# Side-chain recognition between a minibinder and a cytochrome c domain

The target is a cytochrome c domain-containing protein from Gammaproteobacteria.

Target sequence: MPDWPKLAGQGSNYIAHQLKAFKSGERKDPVMTAQAAPLSDADIADISAYFSQQKSTPAAGSKDAVAVAEPLFRAGDAARGIPACASCHGPKGAGNPAAGYPRIGSQHAKYTAKQLTAYRAGERKVGPTGQMMAAVASKLTDDEIQALASYITGVQ

Starting minibinder, the initial reference: MVRLTSRSGIRVTIRKERLPDGRTRFLVQNIDDPSIEAPVIMEPGDPPGTLLVQMRFGLFFVFGVEDAADVVRRARPFLLG

Here is the predicted structure of the unmutated complex.
Amino acid sequence: MPDWPKLAGQGSNYIAHQLKAFKSGERKDPVMTAQAAPLSDADIADISAYFSQQKSTPAAGSKDAVAVAEPLFRAGDAARGIPACASCHGPKGAGNPAAGYPRIGSQHAKYTAKQLTAYRAGERKVGPTGQMMAAVASKLTDDEIQALASYITGVQ
Amino acid sequence: MVRLTSRSGIRVTIRKERLPDGRTRFLVQNIDDPSIEAPVIMEPGDPPGTLLVQMRFGLFFVFGVEDAADVVRRARPFLLG
Repeated sequence: MPDWPKLAGQGSNYIAHQLKAFKSGERKDPVMTAQAAPLSDADIADISAYFSQQKSTPAAGSKDAVAVAEPLFRAGDAARGIPACASCHGPKGAGNPAAGYPRIGSQHAKYTAKQLTAYRAGERKVGPTGQMMAAVASKLTDDEIQALASYITGVQ
Repeated sequence: MVRLTSRSGIRVTIRKERLPDGRTRFLVQNIDDPSIEAPVIMEPGDPPGTLLVQMRFGLFFVFGVEDAADVVRRARPFLLG
């Protein structure tokens, strides 16, 4: 199971911004920085356009994850101040490119868990949307992160 | 058509065809699981490097070829010929 991102179907501006962040080291990941380091600005634009047009295919998530993840995904948890994931990323996890909210639906489960864990730890918080996600993830338990990651890989 | 094997043993074919509108379509397909495939389209006038970068990213992100840069280097005569 990959722990690097699926790019298919992701917003082109989000891909471009993230590739630049990996290349500069602003977003830290040795694998992604190695992939992004030799790219020119034109390469980044071409890759972003190409992958944004590709179709993302969901994978089967765990049935046990649904009970934990679906309430958080659709409704959040007001008592802890956790907004619904769908309120920003959409009910199908498609994202909102105009608002800068990436697609999360159909994403590799290992990558999603890695990113939620990194956000929670304050290791990923680049820009206003990154700070937003760090605040959200700071309230999630390990079990909830794993459940969300498993649930989200099946969302389309 | 060329056949290439990654360091980890992933085997792919790359086919190319000239389209009627002047574009070139490359199809990458996993030999051991043909359902894993991805097209790469080269527009007329694109720099050669555009194809090589897109092929490298496709091999890495779609096919899981961790040494995609080396695989593209080995395929370069076919891709650019």

Both the structures and the binding outcomes drawn from them are computed, not measured.

## 1. Gln54→Tyr/Phe60→His

The double substitution Gln54→Tyr/Phe60→His in the binder's first helix is strongly disfavored by the calculation. In the reference, Gln54 only grazes target Asp46 and Tyr50, while Phe60 lies against target Trp4, Val31 and Gln35. The variant cannot be placed reliably on the target. A smaller, more polar histidine may suit the largely nonpolar patch poorly, but its effect cannot be separated from that of the tyrosine.

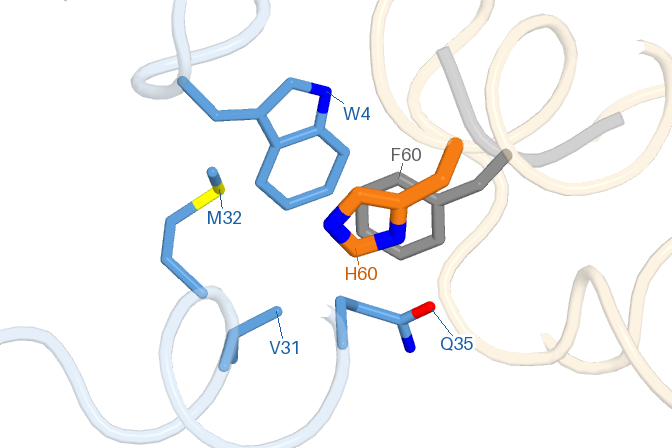
Phe60→His beside target Trp4, Val31, Met32 and Gln35, with the old side chain gray, the new one orange and the target's residues blue. These views use one predicted model apiece and draw its polar contacts as dashes; a bond that most other predictions lack is treated as absent in the text.

## 2. Arg56→His/Phe57→Leu

Arg56→His/Phe57→Leu, in the same helix, comes out far behind in the prediction. Binder Arg56 hydrogen-bonds to both the backbone and the side chain of target Gln35, and Phe57 nestles among target Leu7, Leu19, Gln35, Leu39, Ile47 and Phe51. With both replaced, no dependable binding mode emerges. Each new side chain has less reach than the old, so polar and nonpolar contacts may suffer together.

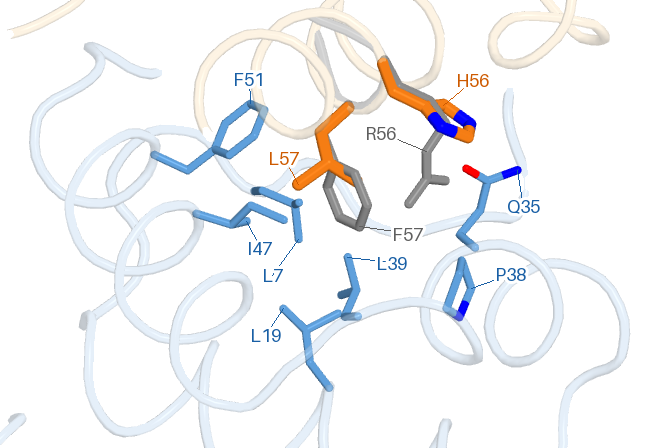
Arg56→His/Phe57→Leu, with the variant laid onto the earlier design's pose, near target Leu7, Leu19, Gln35, Leu39, Ile47 and Phe51.

## 3. Thr50→Lys

Thr50→Lys brings a large predicted gain, and the variant becomes the reference. Near the start of the binder helix, threonine scarcely reaches target Asp46, whereas the longer lysine rests against it. No salt bridge is modelled, so the likely benefit is added contact together with a positive charge near an acidic stretch of target helix.

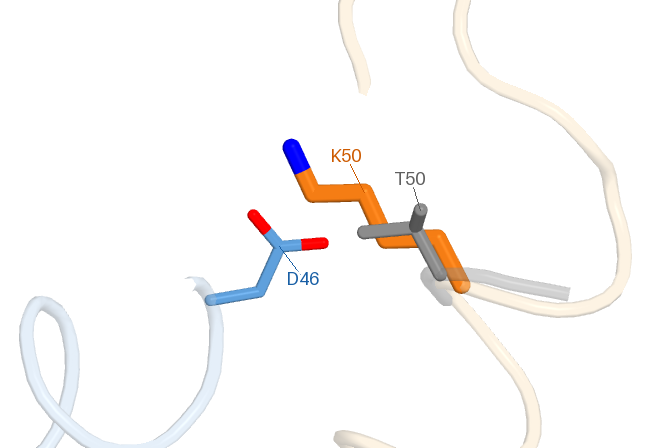
Thr50→Lys beside target Asp46.

## 4. Pro39→Trp

With Pro39→Trp in its fourth strand, the binder is predicted to bind much more weakly. Pro39 makes a backbone hydrogen bond to target Tyr50, while the tryptophan variant has no trustworthy placement. Proline restricts the local backbone and may hold it in position for that bond. A bulky indole removes this restraint and could also crowd the interface.

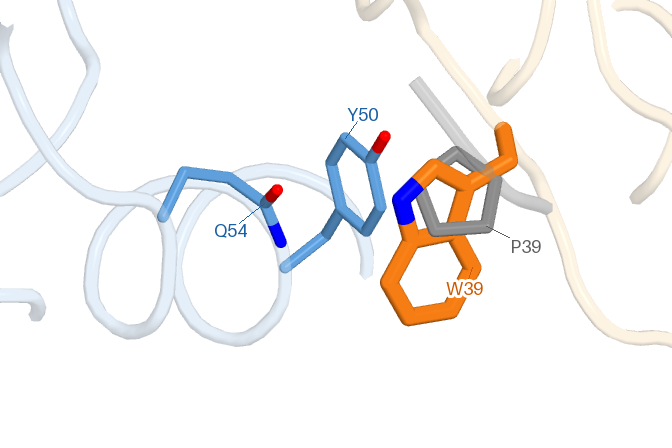
Pro39→Trp, with the variant laid onto the earlier design's pose, near target Tyr50 and Gln54.

## 5. Phe57→Leu

Phe57→Leu alone is disfavored by the calculation. Leucine retains the contacts with target Leu39, Ile47 and Phe51 but gives up those with Leu7, Leu19 and Gln35. Elsewhere, binder Gln54 meets target Ile47 and binder Phe60 gains a backbone hydrogen bond to target Trp4, without making up the difference. Hydrophobicity alone appears insufficient in a pocket that the larger aromatic ring fills more completely.

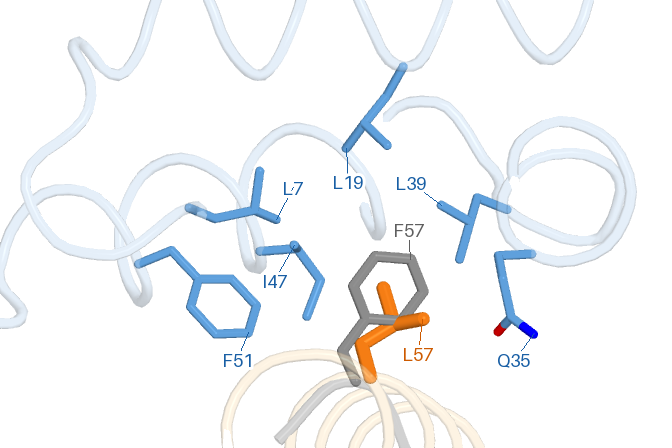
Phe57→Leu among target Leu7, Leu19, Gln35, Leu39, Ile47 and Phe51.

## 6. Ala38→Gln/Lys50→Arg

The pair Ala38→Gln/Lys50→Arg gives a predicted loss, so the reference keeps Ala38 and Lys50. On the binder's fourth strand, glutamine leans against target Tyr50, which alanine only brushes, and in the helix arginine turns the contact with target Asp46 into a salt bridge. Both changes look helpful, and the contacts do not explain the result. An added salt bridge is no guarantee of a better design.

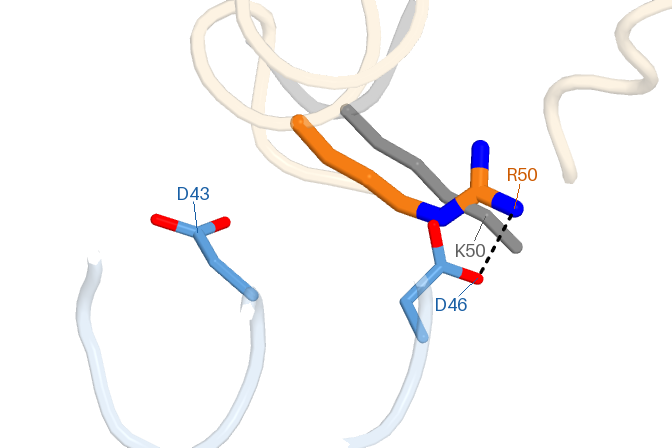
Lys50→Arg beside target Asp43 and Asp46.

## 7. Arg56→Ile

The calculation strongly disfavors Arg56→Ile. The arginine's hydrogen bonds to target Gln35 are beyond the means of a nonpolar side chain, and the variant's position on the target becomes uncertain. Loss of these bonds is a plausible cause, perhaps compounded by isoleucine's β-branched shape, which suits a helix less well.

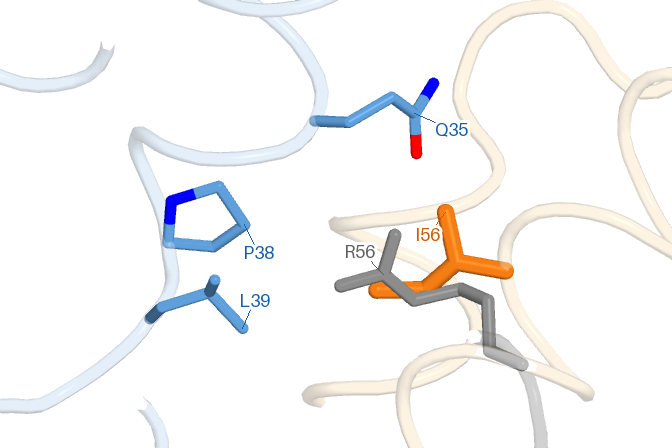
Arg56→Ile near target Gln35, Pro38 and Leu39.

## 8. Phe63→Leu

Phe63→Leu, late in the binder helix, produces a large predicted loss. Phe63 has no persistent contact with the target, yet the leucine variant yields no reliable complex. Interface contacts offer no explanation. The ring may support the binder's own fold, and through it the presentation of the helix.

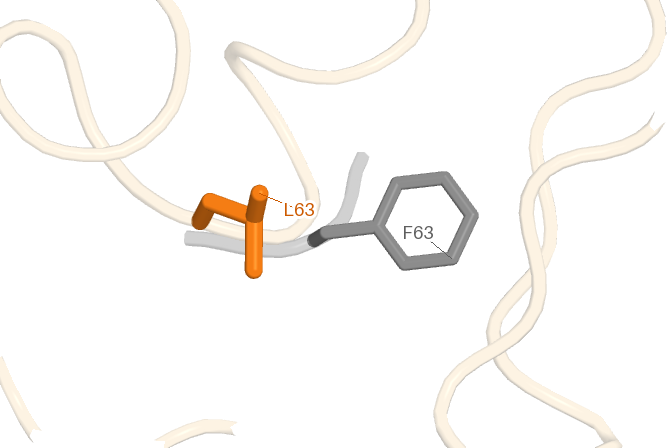
Phe63→Leu, with the variant laid onto the earlier design's pose and no target residue close enough to be drawn.

## 9. Arg56→His

The variant carrying Arg56→His alone is predicted to bind more weakly. Histidine still hydrogen-bonds to target Gln35 but loses the bond to its backbone, and neighboring binder Phe57 parts from target Leu7 and Leu19. New contacts do not compensate: binder Val40 and Phe61 meet target Tyr50 and Pro5, respectively, and binder Phe60 forms a backbone hydrogen bond to target Trp4. Histidine seems to supply part of arginine's polar function, which would fit a smaller penalty than isoleucine incurs.

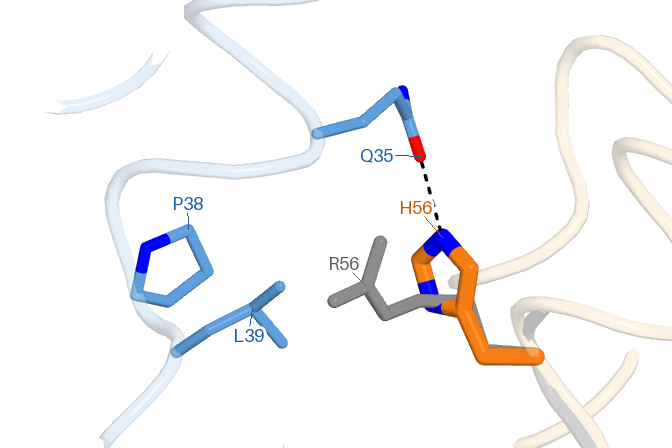
Arg56→His near target Gln35, Pro38 and Leu39.

## 10. Phe60→Tyr

Phe60→Tyr falls far behind the reference in the prediction. The ring stays on target Trp4 and Val31 but leaves Gln35. The disturbance spreads, as binder Arg56 loses its bond to the target Gln35 backbone, binder Phe57 loses target Leu7, and binder Glu66 loses target Trp4, although binder Phe61 picks up target Pro5. The added hydroxyl apparently cannot be accommodated without shifting the helix. A preference for a nonpolar ring would also be consistent with trial 1.

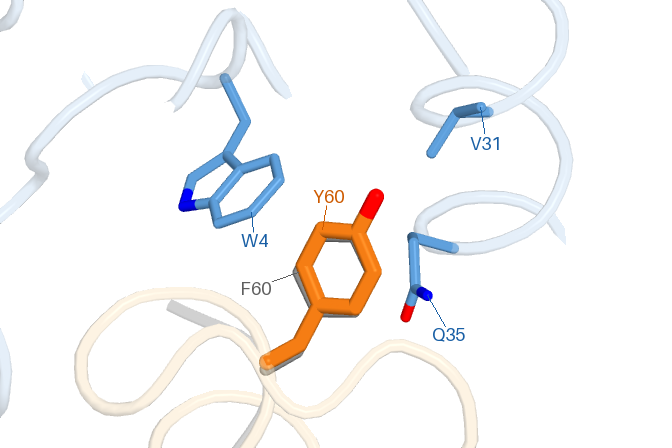
Phe60→Tyr beside target Trp4, Val31 and Gln35.

## 11. Glu66→Trp

A large predicted loss follows from Glu66→Trp, in the loop after the binder helix. Glutamate lies against target Trp4, but the new tryptophan finds no lasting partner on the target. Binder Phe57 also loses target Leu7, and binder Phe61 loses target Phe51. The extra aromatic surface thus goes unused at the interface, and its bulk may alter how the helix sits.

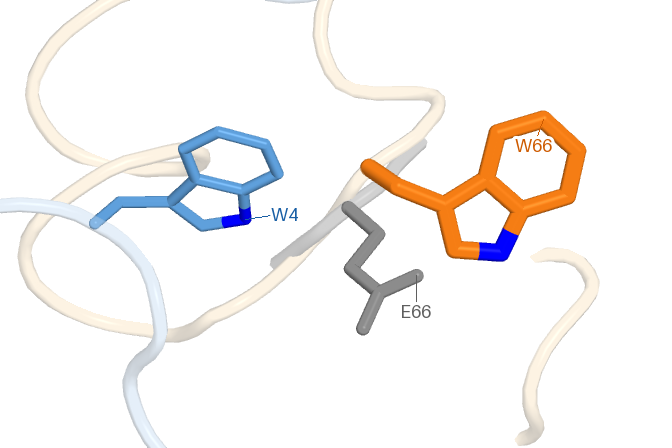
Binder Glu66→Trp near target Trp4.

## 12. Val40→Ile

Val40→Ile comes out ahead in the prediction and joins Lys50 in the reference. From the binder's fourth strand, valine makes only glancing contact with target Tyr50, while isoleucine settles against it. One additional methylene probably closes a small gap while preserving the β-branched shape that suits a strand.

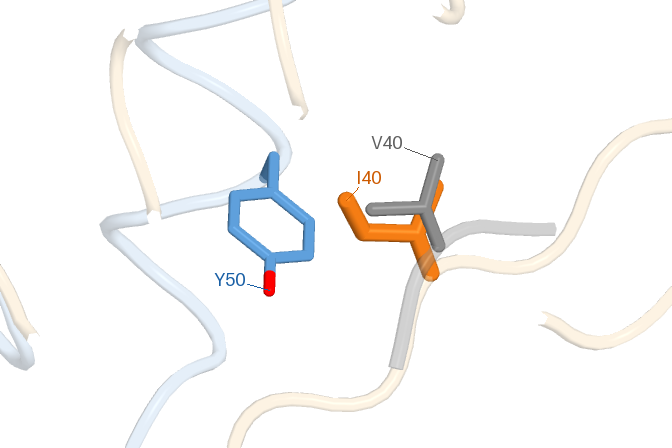
Val40→Ile beside target Tyr50.

## 13. Phe57→Ser/Glu66→Arg

Phe57→Ser/Glu66→Arg is heavily disfavored by the calculation. In the reference, binder Phe57 occupies the target's hydrophobic pocket and binder Glu66 adjoins target Trp4; the variant has no well-defined docking arrangement. A small, polar serine would leave the pocket largely empty, in keeping with the loss already seen for leucine. The charge reversal in the loop may contribute as well.

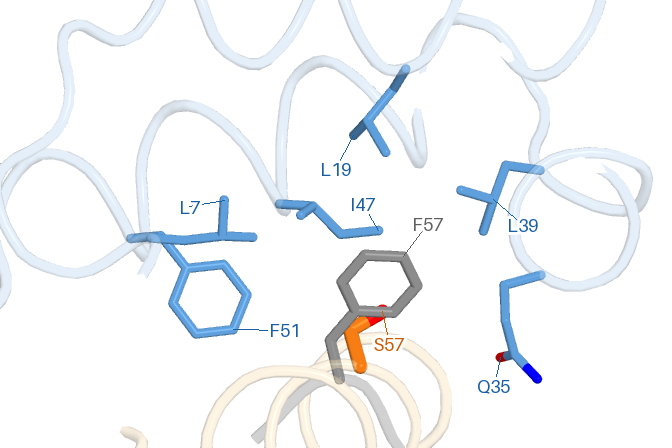
Phe57→Ser among target Leu7, Leu19, Gln35, Leu39, Ile47 and Phe51.

## 14. Gly49→Arg/Gln54→Leu

With Gly49→Arg/Gln54→Leu, the binder is predicted to bind much more tightly, and both helix substitutions pass into the reference. Where glycine has no stable target contact, Arg49 forms a salt bridge with target Asp43 and a hydrogen bond to the backbone of target Pro38. Binder Gln54 rests on target Tyr50 in the outgoing reference, and leucine extends that contact to target Asp46 and Ile47. Charge pairing and broader nonpolar packing are both plausible contributors, but neither substitution is tested alone.

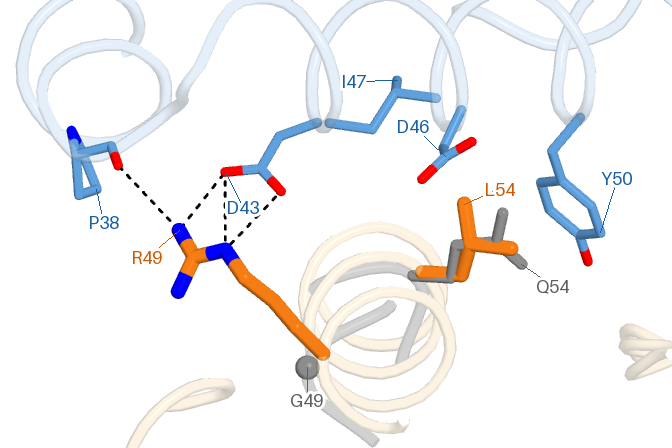
Gly49→Arg/Gln54→Leu beside target Pro38, Asp43, Asp46, Ile47 and Tyr50.

## 15. Pro39→Phe

Pro39→Phe leads to a large predicted loss. The strand position gives up its backbone hydrogen bond to target Tyr50, and the new ring merely skims target Tyr50 and Gln54. Binder Ile41 makes a backbone bond to that tyrosine instead, and binder Phe60 and Phe61 gain target Met32 and Pro5, respectively. However, binder Arg49 and Arg56 lose their bonds to the target backbone, and binder Leu54 leaves target Asp46. As with tryptophan, an aromatic replacement for this proline seems to unsettle the wider interface.

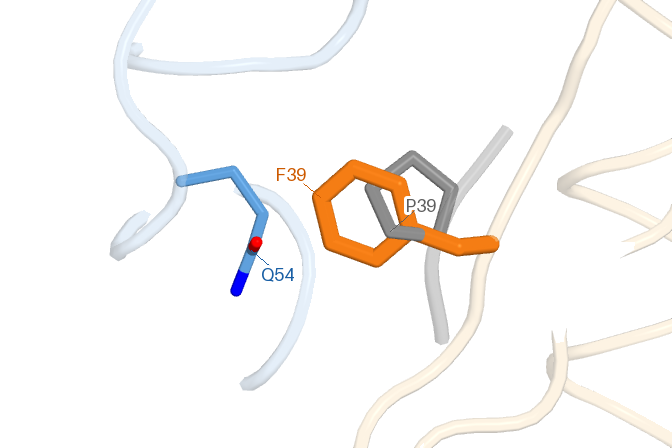
Pro39→Phe near target Gln54, with the old binder laid onto the new pose.

## 16. Arg56→Thr/Phe61→Trp

In the prediction, Arg56→Thr/Phe61→Trp comes out far behind. The short threonine loses both hydrogen bonds to target Gln35. Farther along the helix, tryptophan keeps phenylalanine's contacts with target Trp4, Leu7 and Met32, drops Gln35, and adds packing against target Pro5 and a hydrogen bond to its backbone. Binder Val62 gains target Phe51, but binder Phe57 loses target Gln35 and Leu39, and binder Arg49 loses its bond to target Pro38. The helix appears to trade its hold around target Gln35 for less useful contacts.

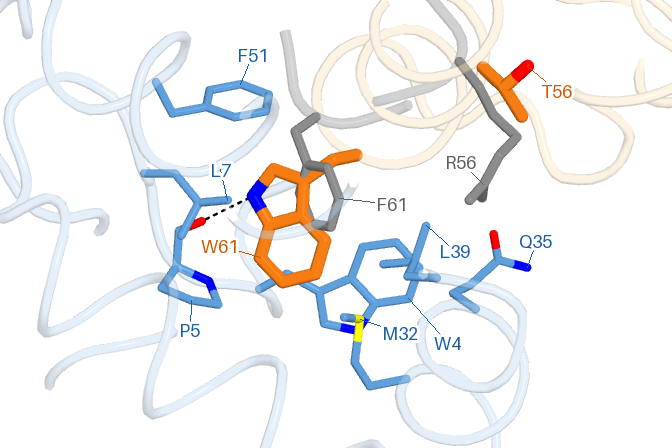
Arg56→Thr/Phe61→Trp near target Trp4, Pro5, Leu7, Met32, Gln35, Leu39 and Phe51.

## 17. Arg56→Leu/Phe61→Trp

Arg56→Leu/Phe61→Trp is also strongly disfavored by the calculation. Leucine hardly reaches target Gln35, and its side chain cannot hydrogen-bond. Tryptophan now contacts target Trp4, Leu7, Met32, Ile47 and Phe51, and binder Phe60 gains a backbone bond to target Trp4, while binder Phe57 loses target Leu7 and Leu19. The indole may compete with Phe57 for space. Since replacing Arg56 is costly by itself, however, neither pairing establishes the effect of Trp61.

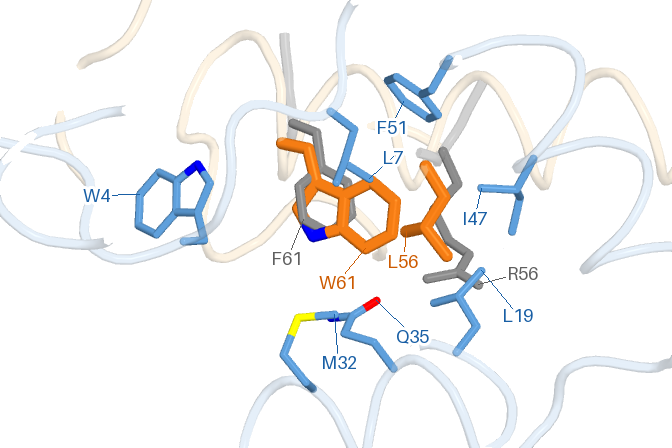
Arg56→Leu/Phe61→Trp near target Trp4, Leu7, Leu19, Met32, Gln35, Ile47 and Phe51.

## 18. Ala38→Glu

The Ala38→Glu variant is predicted to bind more weakly than the reference. On the fourth strand, a marginal contact with target Tyr50 gives way to a hydrogen bond with target Gln54. The contacts alone do not account for the loss, although one bond may not repay the cost of drawing a carboxylate partly out of water.

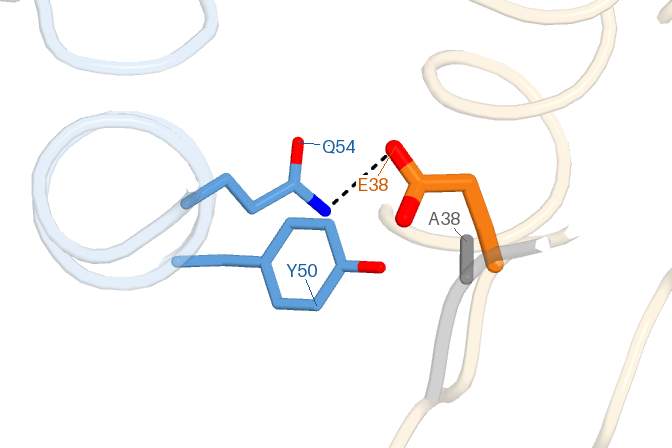
Ala38→Glu beside target Tyr50 and Gln54.

## 19. Lys50→Asn/Gly58→Phe

Lys50→Asn/Gly58→Phe gives a large predicted loss, leaving the reference unchanged. In the binder helix, Lys50 lies against target Asp46 and Gly58 just approaches target Phe51; the variant cannot be positioned with confidence. Asparagine lacks lysine's length and charge, and a phenyl ring may not fit where glycine allows close approach. Either substitution, or both, could be responsible.

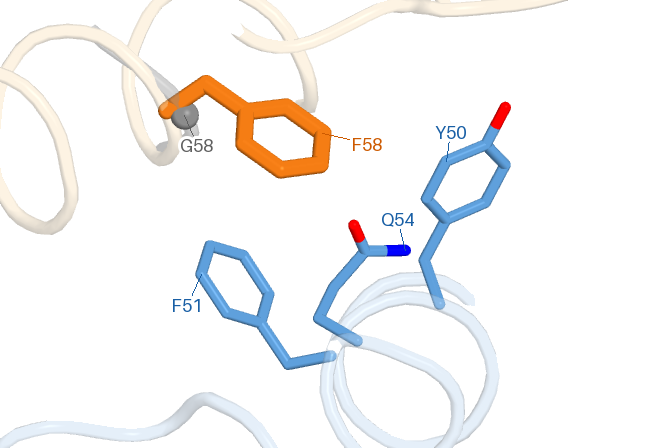
Gly58→Phe near target Tyr50, Phe51 and Gln54.

## The resulting design

The best design of the series is the reference established in trial 14. It carries Val40→Ile/Gly49→Arg/Thr50→Lys/Gln54→Leu, has a confidently modelled interface, and is predicted to bind much more tightly than the starting minibinder.

Final sequence: MVRLTSRSGIRVTIRKERLPDGRTRFLVQNIDDPSIEAPIIMEPGDPPRKLLVLMRFGLFFVFGVEDAADVVRRARPFLLG

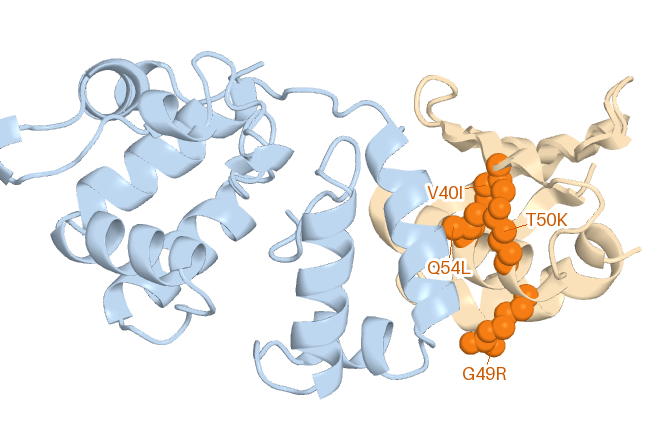
The whole final complex, with the target pale blue, the binder pale orange and the side chains that differ from the start as orange spheres.

## What the target asks of a binder

The predictions favor a helix with a nonpolar face built around phenylalanines. Binder Phe57 fills the pocket formed by target Leu7, Leu19, Gln35, Leu39, Ile47 and Phe51, while binder Phe60 and Phe61 together cover target Trp4, Leu7, Val31, Met32 and Gln35. The binder's aliphatic Val53 and Leu54 continue this face over target Ile47.

Around that core, the calculation favors long, positively charged side chains: Arg56 to hydrogen-bond with target Gln35, Lys50 against target Asp46, and Arg49, assessed only together with Leu54, to reach target Asp43 and the Pro38 backbone. On the binder strand, Pro39 supplies a backbone hydrogen bond to target Tyr50 and Ile40 supplies packing. In the loop, Glu66 is preferred to tryptophan beside target Trp4.

The predictions argue against shrinking binder Phe57, adding a hydroxyl to Phe60, shortening Arg56, placing an aromatic ring at position 39 or introducing glutamate at position 38. They also favor keeping Phe63, although it has no regular contact with the target. New contacts, even hydrogen bonds and salt bridges, do not assure a predicted gain. The favored variants extend the edges of the interface while leaving its aromatic core and polar anchors in place.